User: The target is a YbaB/EbfC DNA-binding family protein from Nocardia.

Target sequence: MVVDGVPVTVMIERPEVDRAGIAWRCRLRVVRGNGRLEQSQVVGGSAGAVLQQALDLAGERLGVSEEVLLGGADVGGILG

Starting antibody Fv: VH: QVQLQESGPGLVKPSETLSLTCTVSGFSVSEDDWHWVRQAPGKGLEWLGVITKRGFKTYNTPFTSRLTISVDTSKNQFSLKLSSVTAADTAVYYCARDGFDETLHWGQGTLVTVSS VL: EIVLTQSPDFQSVTPKEKVTITCRASQSINNLLHWYQQKPDQSPKLLIKHASTLESGIPSRFSGSGSGTDFTLTINSLEAEDAATYYCQQDFEYPYTFGQGTKLEIK

Advisor: Every structure and every change in binding discussed here is a prediction, not a measurement.

User: I number each chain sequentially, marking the binder's heavy and light chains H: and L: and leaving target residues unprefixed. Suppose I introduce L:Y94L. What happens to binding?

Advisor: Predicted binding increases greatly. In CDR-L3, L:Y94 rests against target L37 and Q39. Leucine keeps that packing and the backbone hydrogen bond with Q39, giving up only the side-chain bond to it. Meanwhile, H:T58 switches its hydrogen bond from the L37 backbone to R36. The site may suit a wholly nonpolar side chain, with tyrosine's hydroxyl costing more to bury than its bond repays. This variant becomes the parent sequence, on which the next mutation is made.

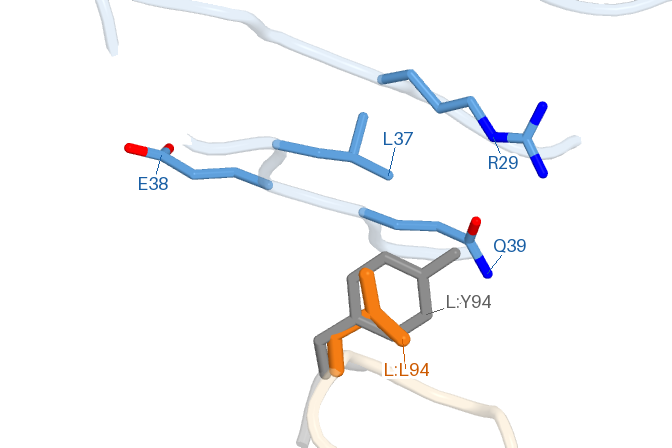
L:Y94L with target R29, L37, E38 and Q39, showing the old side chain in gray, the new one in orange and target residues in blue. These views use one predicted model apiece and draw its polar contacts as dashes; the discussion ignores those that don't recur across predictions.

User: Is binding impaired by L:F92P?

Advisor: Yes, it is predicted to be impaired, so the parent sequence stays. The backbone of L:F92, in CDR-L3, hydrogen-bonds with that of target Q41, whereas proline pairs with S40. The neighbors shift too: L:D91 trades its bonds to Q41 for one to Q39, and L:L94 loses its backbone bond with Q39. Proline's constrained ring probably disturbs how the loop lines up with this target strand.

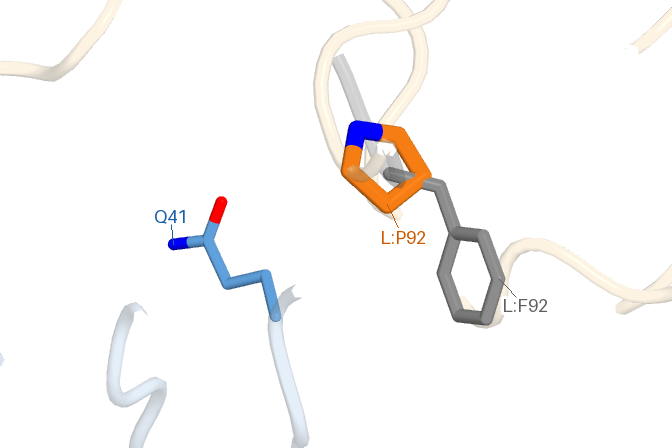
L:F92P beside target Q41.

User: Explain what L:L94H does to binding.

Advisor: It impairs predicted binding, and leucine stays. Histidine touches the same target residues, L37 and Q39, and keeps the backbone bond, so the contacts alone don't explain the drop. Its polar ring may be a poorer neighbor for the hydrophobic L37.

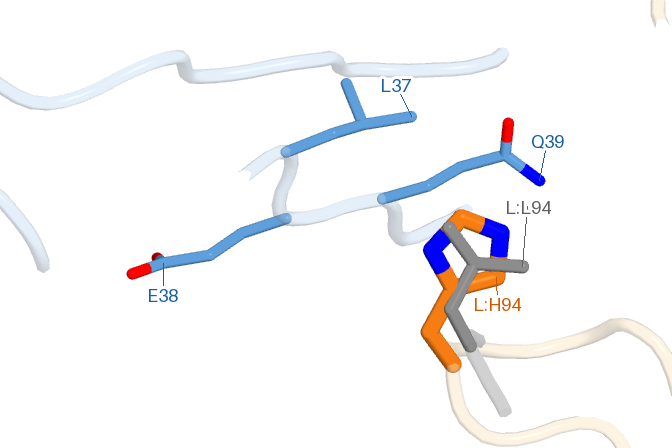
L:L94H with target L37, E38 and Q39.

User: Would L:D91N be a step backward for this binder?

Advisor: Yes, modelled binding worsens sharply, and the mutation is dropped. In the parent sequence, this CDR-L3 aspartate forms a salt bridge with target R27 and bonds to Q41 through both side chain and backbone. Asparagine retains only the backbone bond, and L:Y96 also loses its bond to R27, though L:N31 gains contact with V43. Since the two side chains are nearly the same shape, the missing negative charge is the likely cause.

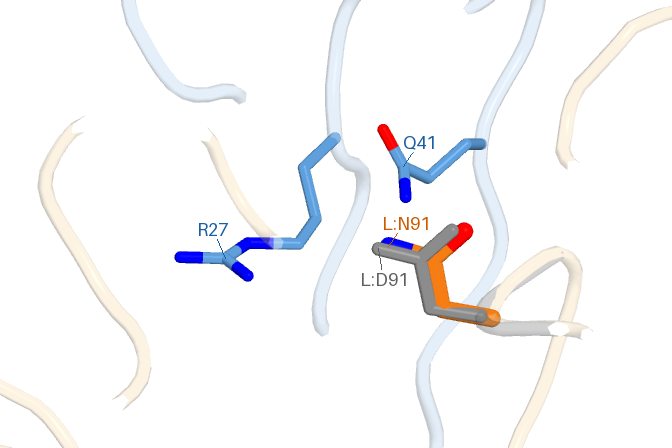
L:D91N with target R27 and Q41.

User: Does the L:Y96R variant bind the target less well than the parent sequence?

Advisor: Yes, far less well in the prediction, so tyrosine stays. From CDR-L3, L:Y96 hydrogen-bonds to target R27 and Q39. The arginine variant cannot be placed reliably on the target, leaving its contacts unknown. Putting a positive charge next to R27 is a plausible problem.

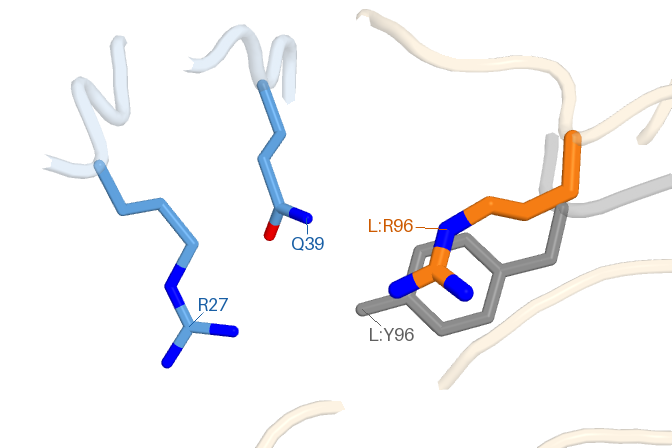
The site of L:Y96R, with target R27 and Q39.

User: Is H:F56N harmful or helpful?

Advisor: Neither, apparently: computed binding is about the same, and the parent sequence stands. In CDR-H2, H:F56 covers target T9, M11, V31 and L37. The smaller, polar asparagine reaches only V31 and L37, which suggests that full coverage of this largely hydrophobic patch is dispensable.

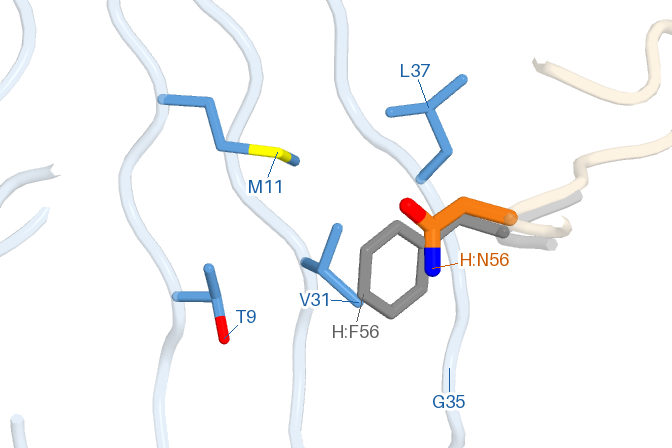
H:F56N with target T9, M11, V31, G35 and L37.

User: Say I introduce L:L32H. What happens to binding?

Advisor: Predicted binding decreases steeply, so leucine is retained. This CDR-L1 residue lies against target Q41 and V43, and histidine adds contact with R25. However, L:D91 loses its side-chain bond to Q41, H:K57 its backbone bond with L37, and H:T58 its bond to R36. New bonds from H:T58 to L37 and L:D91 to Q39 apparently don't compensate. The polar ring may fit poorly enough to shift both chains.

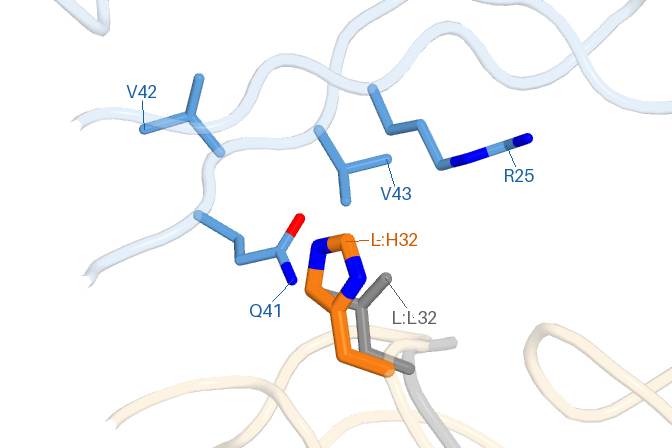
L:L32H amid target R25, Q41, V42 and V43.

User: Is binding impaired by H:T52W?

Advisor: Yes, it is expected to be severely impaired, and the mutation is set aside. H:T52, in CDR-H2, only grazes target R29 and L37. With tryptophan, no dependable bound arrangement emerges, so the reason is an inference: there may be no room for so large a side chain.

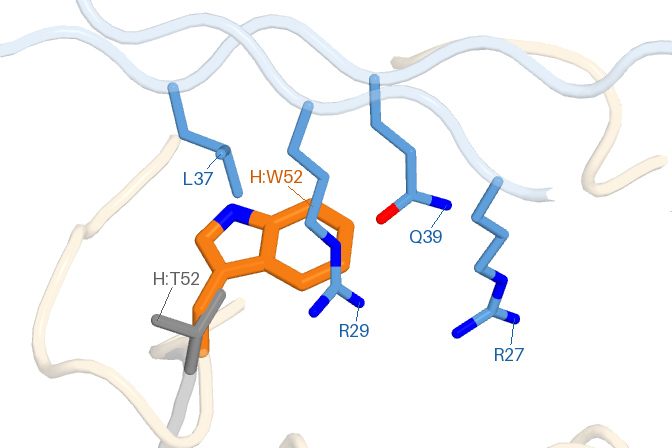
H:T52W laid onto the parent sequence's pose, with target R27, R29, L37 and Q39.

User: Explain what L:F92I does to binding.

Advisor: It enhances predicted binding and joins L:Y94L in the parent sequence. Isoleucine preserves the backbone hydrogen bond with target Q41 that proline loses. Phenylalanine makes that bond too, so the contacts don't reveal why isoleucine does better.

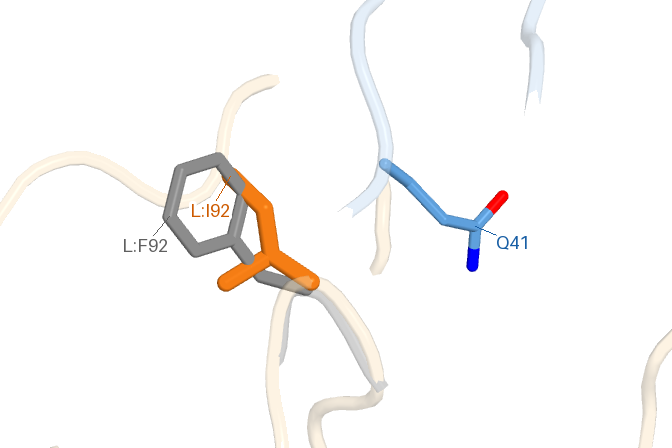
L:F92I next to target Q41.

User: Would H:D33Y be a step backward?

Advisor: Yes, computed binding worsens, so aspartate stays. From CDR-H1, H:D33 forms salt bridges with target R27 and R29. Tyrosine replaces them with hydrogen bonds to E13 and R29 and packing against R29, L37 and Q39. CDR-H2 also rearranges, gaining contacts with G35 and the L37 backbone while losing those with M11 and the salt bridge from H:R54 to D74. Charge pairing seems worth more here than added packing.

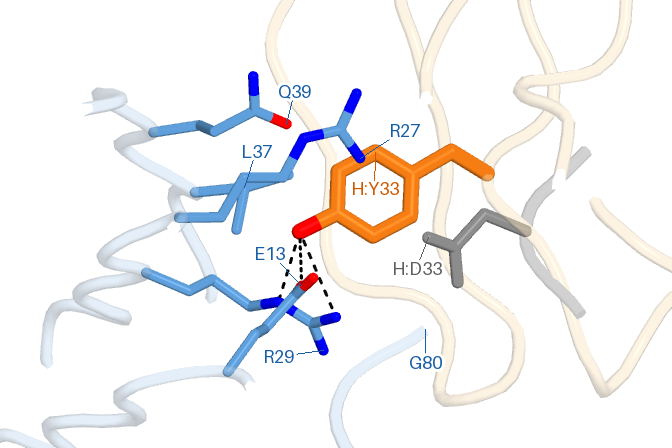
H:D33Y with target E13, R27, R29, L37, Q39 and G80.

User: Does the H:T58S variant bind less well than the parent sequence?

Advisor: No, it is predicted to bind better, and it becomes the parent sequence. In CDR-H2, H:T58 hydrogen-bonds to target R36 and leans on both R36 and L37. Serine, a methyl group smaller, keeps only the L37 contact. It may sit more easily against this target loop, but the contacts don't account for the gain.

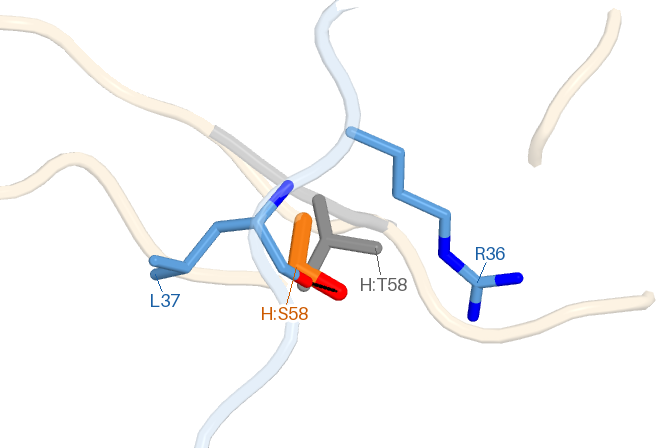
H:T58S beside target R36 and L37.

User: Is L:N31D harmful or helpful?

Advisor: Harmful, according to the prediction, so it is not kept. L:N31, in CDR-L1, just brushes target A23 and V43. Aspartate forms a salt bridge with R25, which L:L32 now touches too, but H:E102 loses its own bridge to that arginine. H:D33 and H:E102 also cease to sit near the like-charged E13. The new bridge thus appears to displace an existing one, though why the balance is unfavorable is unclear.

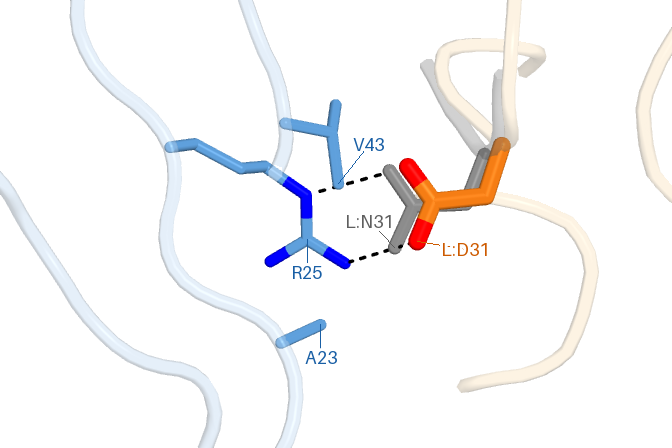
L:N31D with target A23, R25 and V43.

User: If I introduce L:N30Y, what happens to binding?

Advisor: Predicted binding stays roughly put, and the parent sequence is unchanged. L:N30, in CDR-L1, contacts target V43, and tyrosine extends to V42 as well. That extra hydrophobic contact seems to add little.

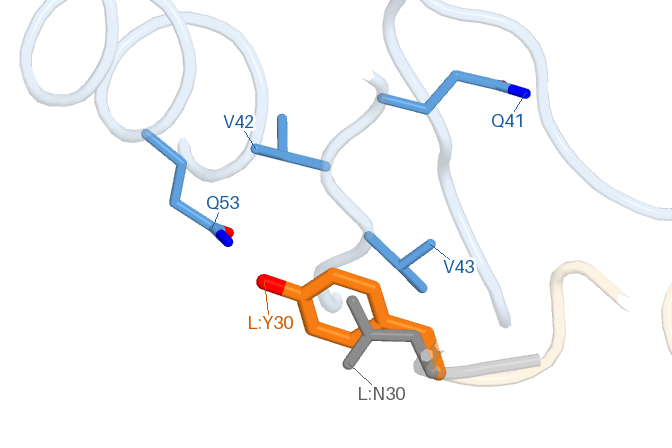
L:N30Y with target Q41, V42, V43 and Q53.

User: Is binding impaired by H:E102K?

Advisor: No, modelled binding is about preserved, though the mutation is not carried forward. In CDR-H3, glutamate pairs with target R25 and lies against R27, but sits near the negative E13. Lysine pairs with E13 and E16, but lies against the positive R27. L:Y96 also loses its bond to R27, and L:T53 its contact with R19. On this mixed surface, either charge meets both attraction and repulsion, which may explain the tie.

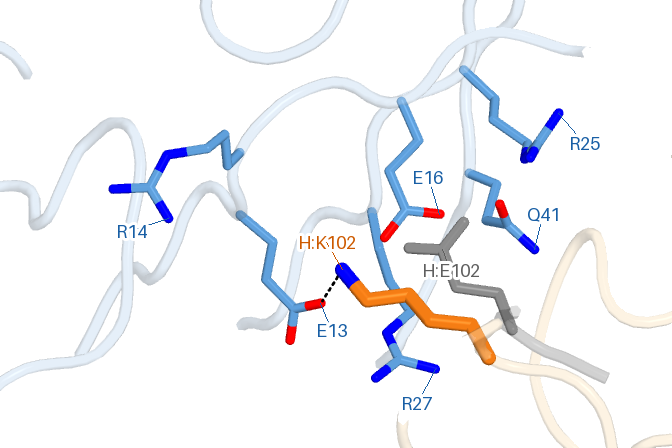
H:E102K among target E13, R14, E16, R25, R27 and Q41.

User: Explain what L:T53I does to binding.

Advisor: It leaves predicted binding essentially unchanged, so threonine stays. This CDR-L2 residue touches target R19, while isoleucine touches D18 instead. A more hydrophobic side chain probably has little to gain on this charged loop.

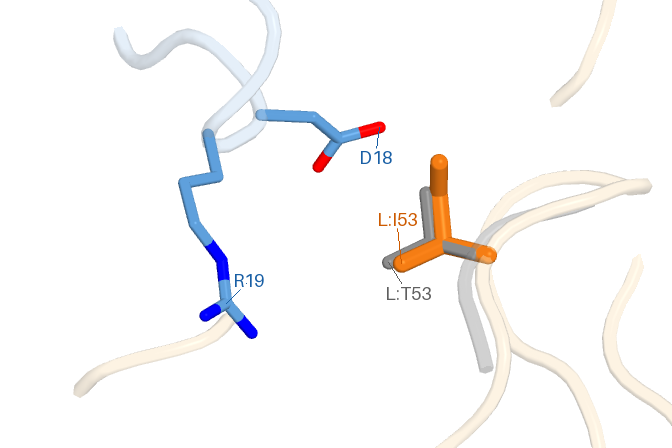
L:T53I beside target D18 and R19.

User: Would H:F56I be a step backward?

Advisor: Yes, binding is expected to worsen, and phenylalanine stays. Both side chains meet target M11, V31 and L37, so the contacts offer no explanation. Since asparagine is tolerated in the earlier trial, isoleucine's branching close to the backbone is a likelier cause than the loss of the ring.

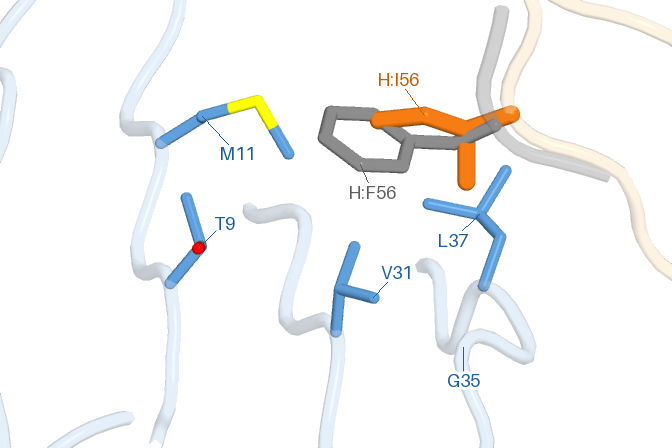
H:F56I with target T9, M11, V31, G35 and L37.

User: Does the L:L94F variant bind less well than the parent sequence?

Advisor: No, about as well in the prediction, and leucine is retained. Phenylalanine keeps the packing against target L37 and Q39 and the backbone bond with Q39, while H:D33 is no longer close to E13. A ring evidently fits, which points to polarity as the drawback of tyrosine and histidine.

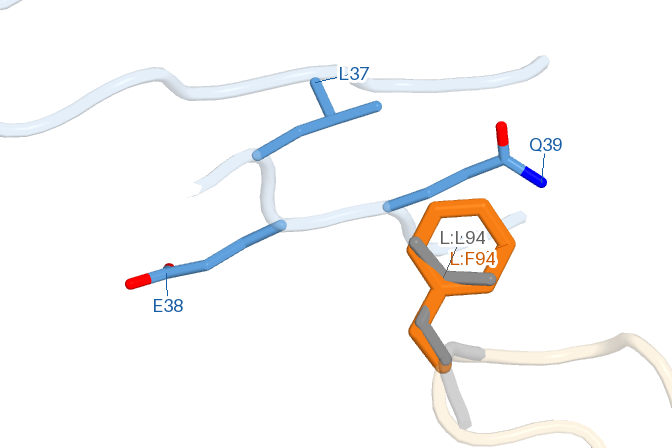
L:L94F with target L37, E38 and Q39.

User: Which design is best overall?

Advisor: The one carrying L:Y94L, L:F92I and H:T58S. It is predicted to bind far better than the start, and its interface is modelled with confidence.

Final sequence: VH: QVQLQESGPGLVKPSETLSLTCTVSGFSVSEDDWHWVRQAPGKGLEWLGVITKRGFKSYNTPFTSRLTISVDTSKNQFSLKLSSVTAADTAVYYCARDGFDETLHWGQGTLVTVSS VL: EIVLTQSPDFQSVTPKEKVTITCRASQSINNLLHWYQQKPDQSPKLLIKHASTLESGIPSRFSGSGSGTDFTLTINSLEAEDAATYYCQQDIELPYTFGQGTKLEIK

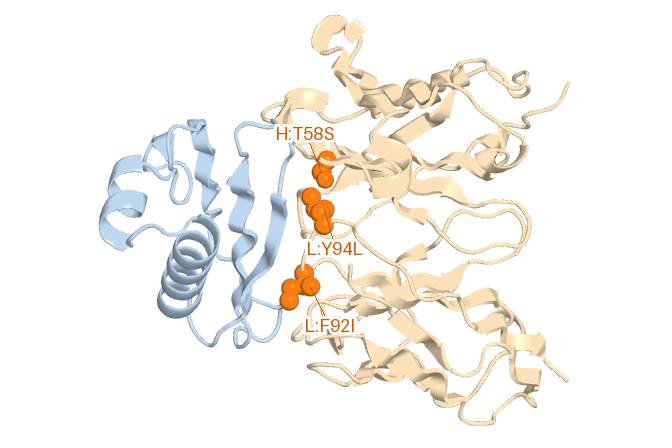
The whole final complex, with the target in pale blue, the binder in pale orange and side chains that differ from the start as orange spheres.

User: What does this target want from a binder?

Advisor: The predictions favor a CDR-L3 whose backbone pairs with the target strand at Q39 and Q41, with isoleucine at L:92 and a nonpolar leucine or phenylalanine at L:94 against L37. Nearby, they favor leucine at L:32 against Q41 and V43, and tyrosine at L:96 bonding to R27 and Q39.

Around target R27 and R29, they favor aspartates at H:33 and L:91. H:D98 also pairs with R27, though no trial tests it. CDR-H2 covers M11, V31 and L37, doing better with serine than threonine at H:58 and accepting phenylalanine or asparagine at H:56.

The predictions argue most strongly against asparagine at L:91, arginine at L:96, histidine at L:32 and tryptophan at H:52. They also disfavor polar rings at L:94, especially tyrosine, along with proline at L:92, tyrosine at H:33, isoleucine at H:56 and aspartate at L:31. Positions L:30, L:53 and H:102 tolerate the mutations tried, without a predicted gain.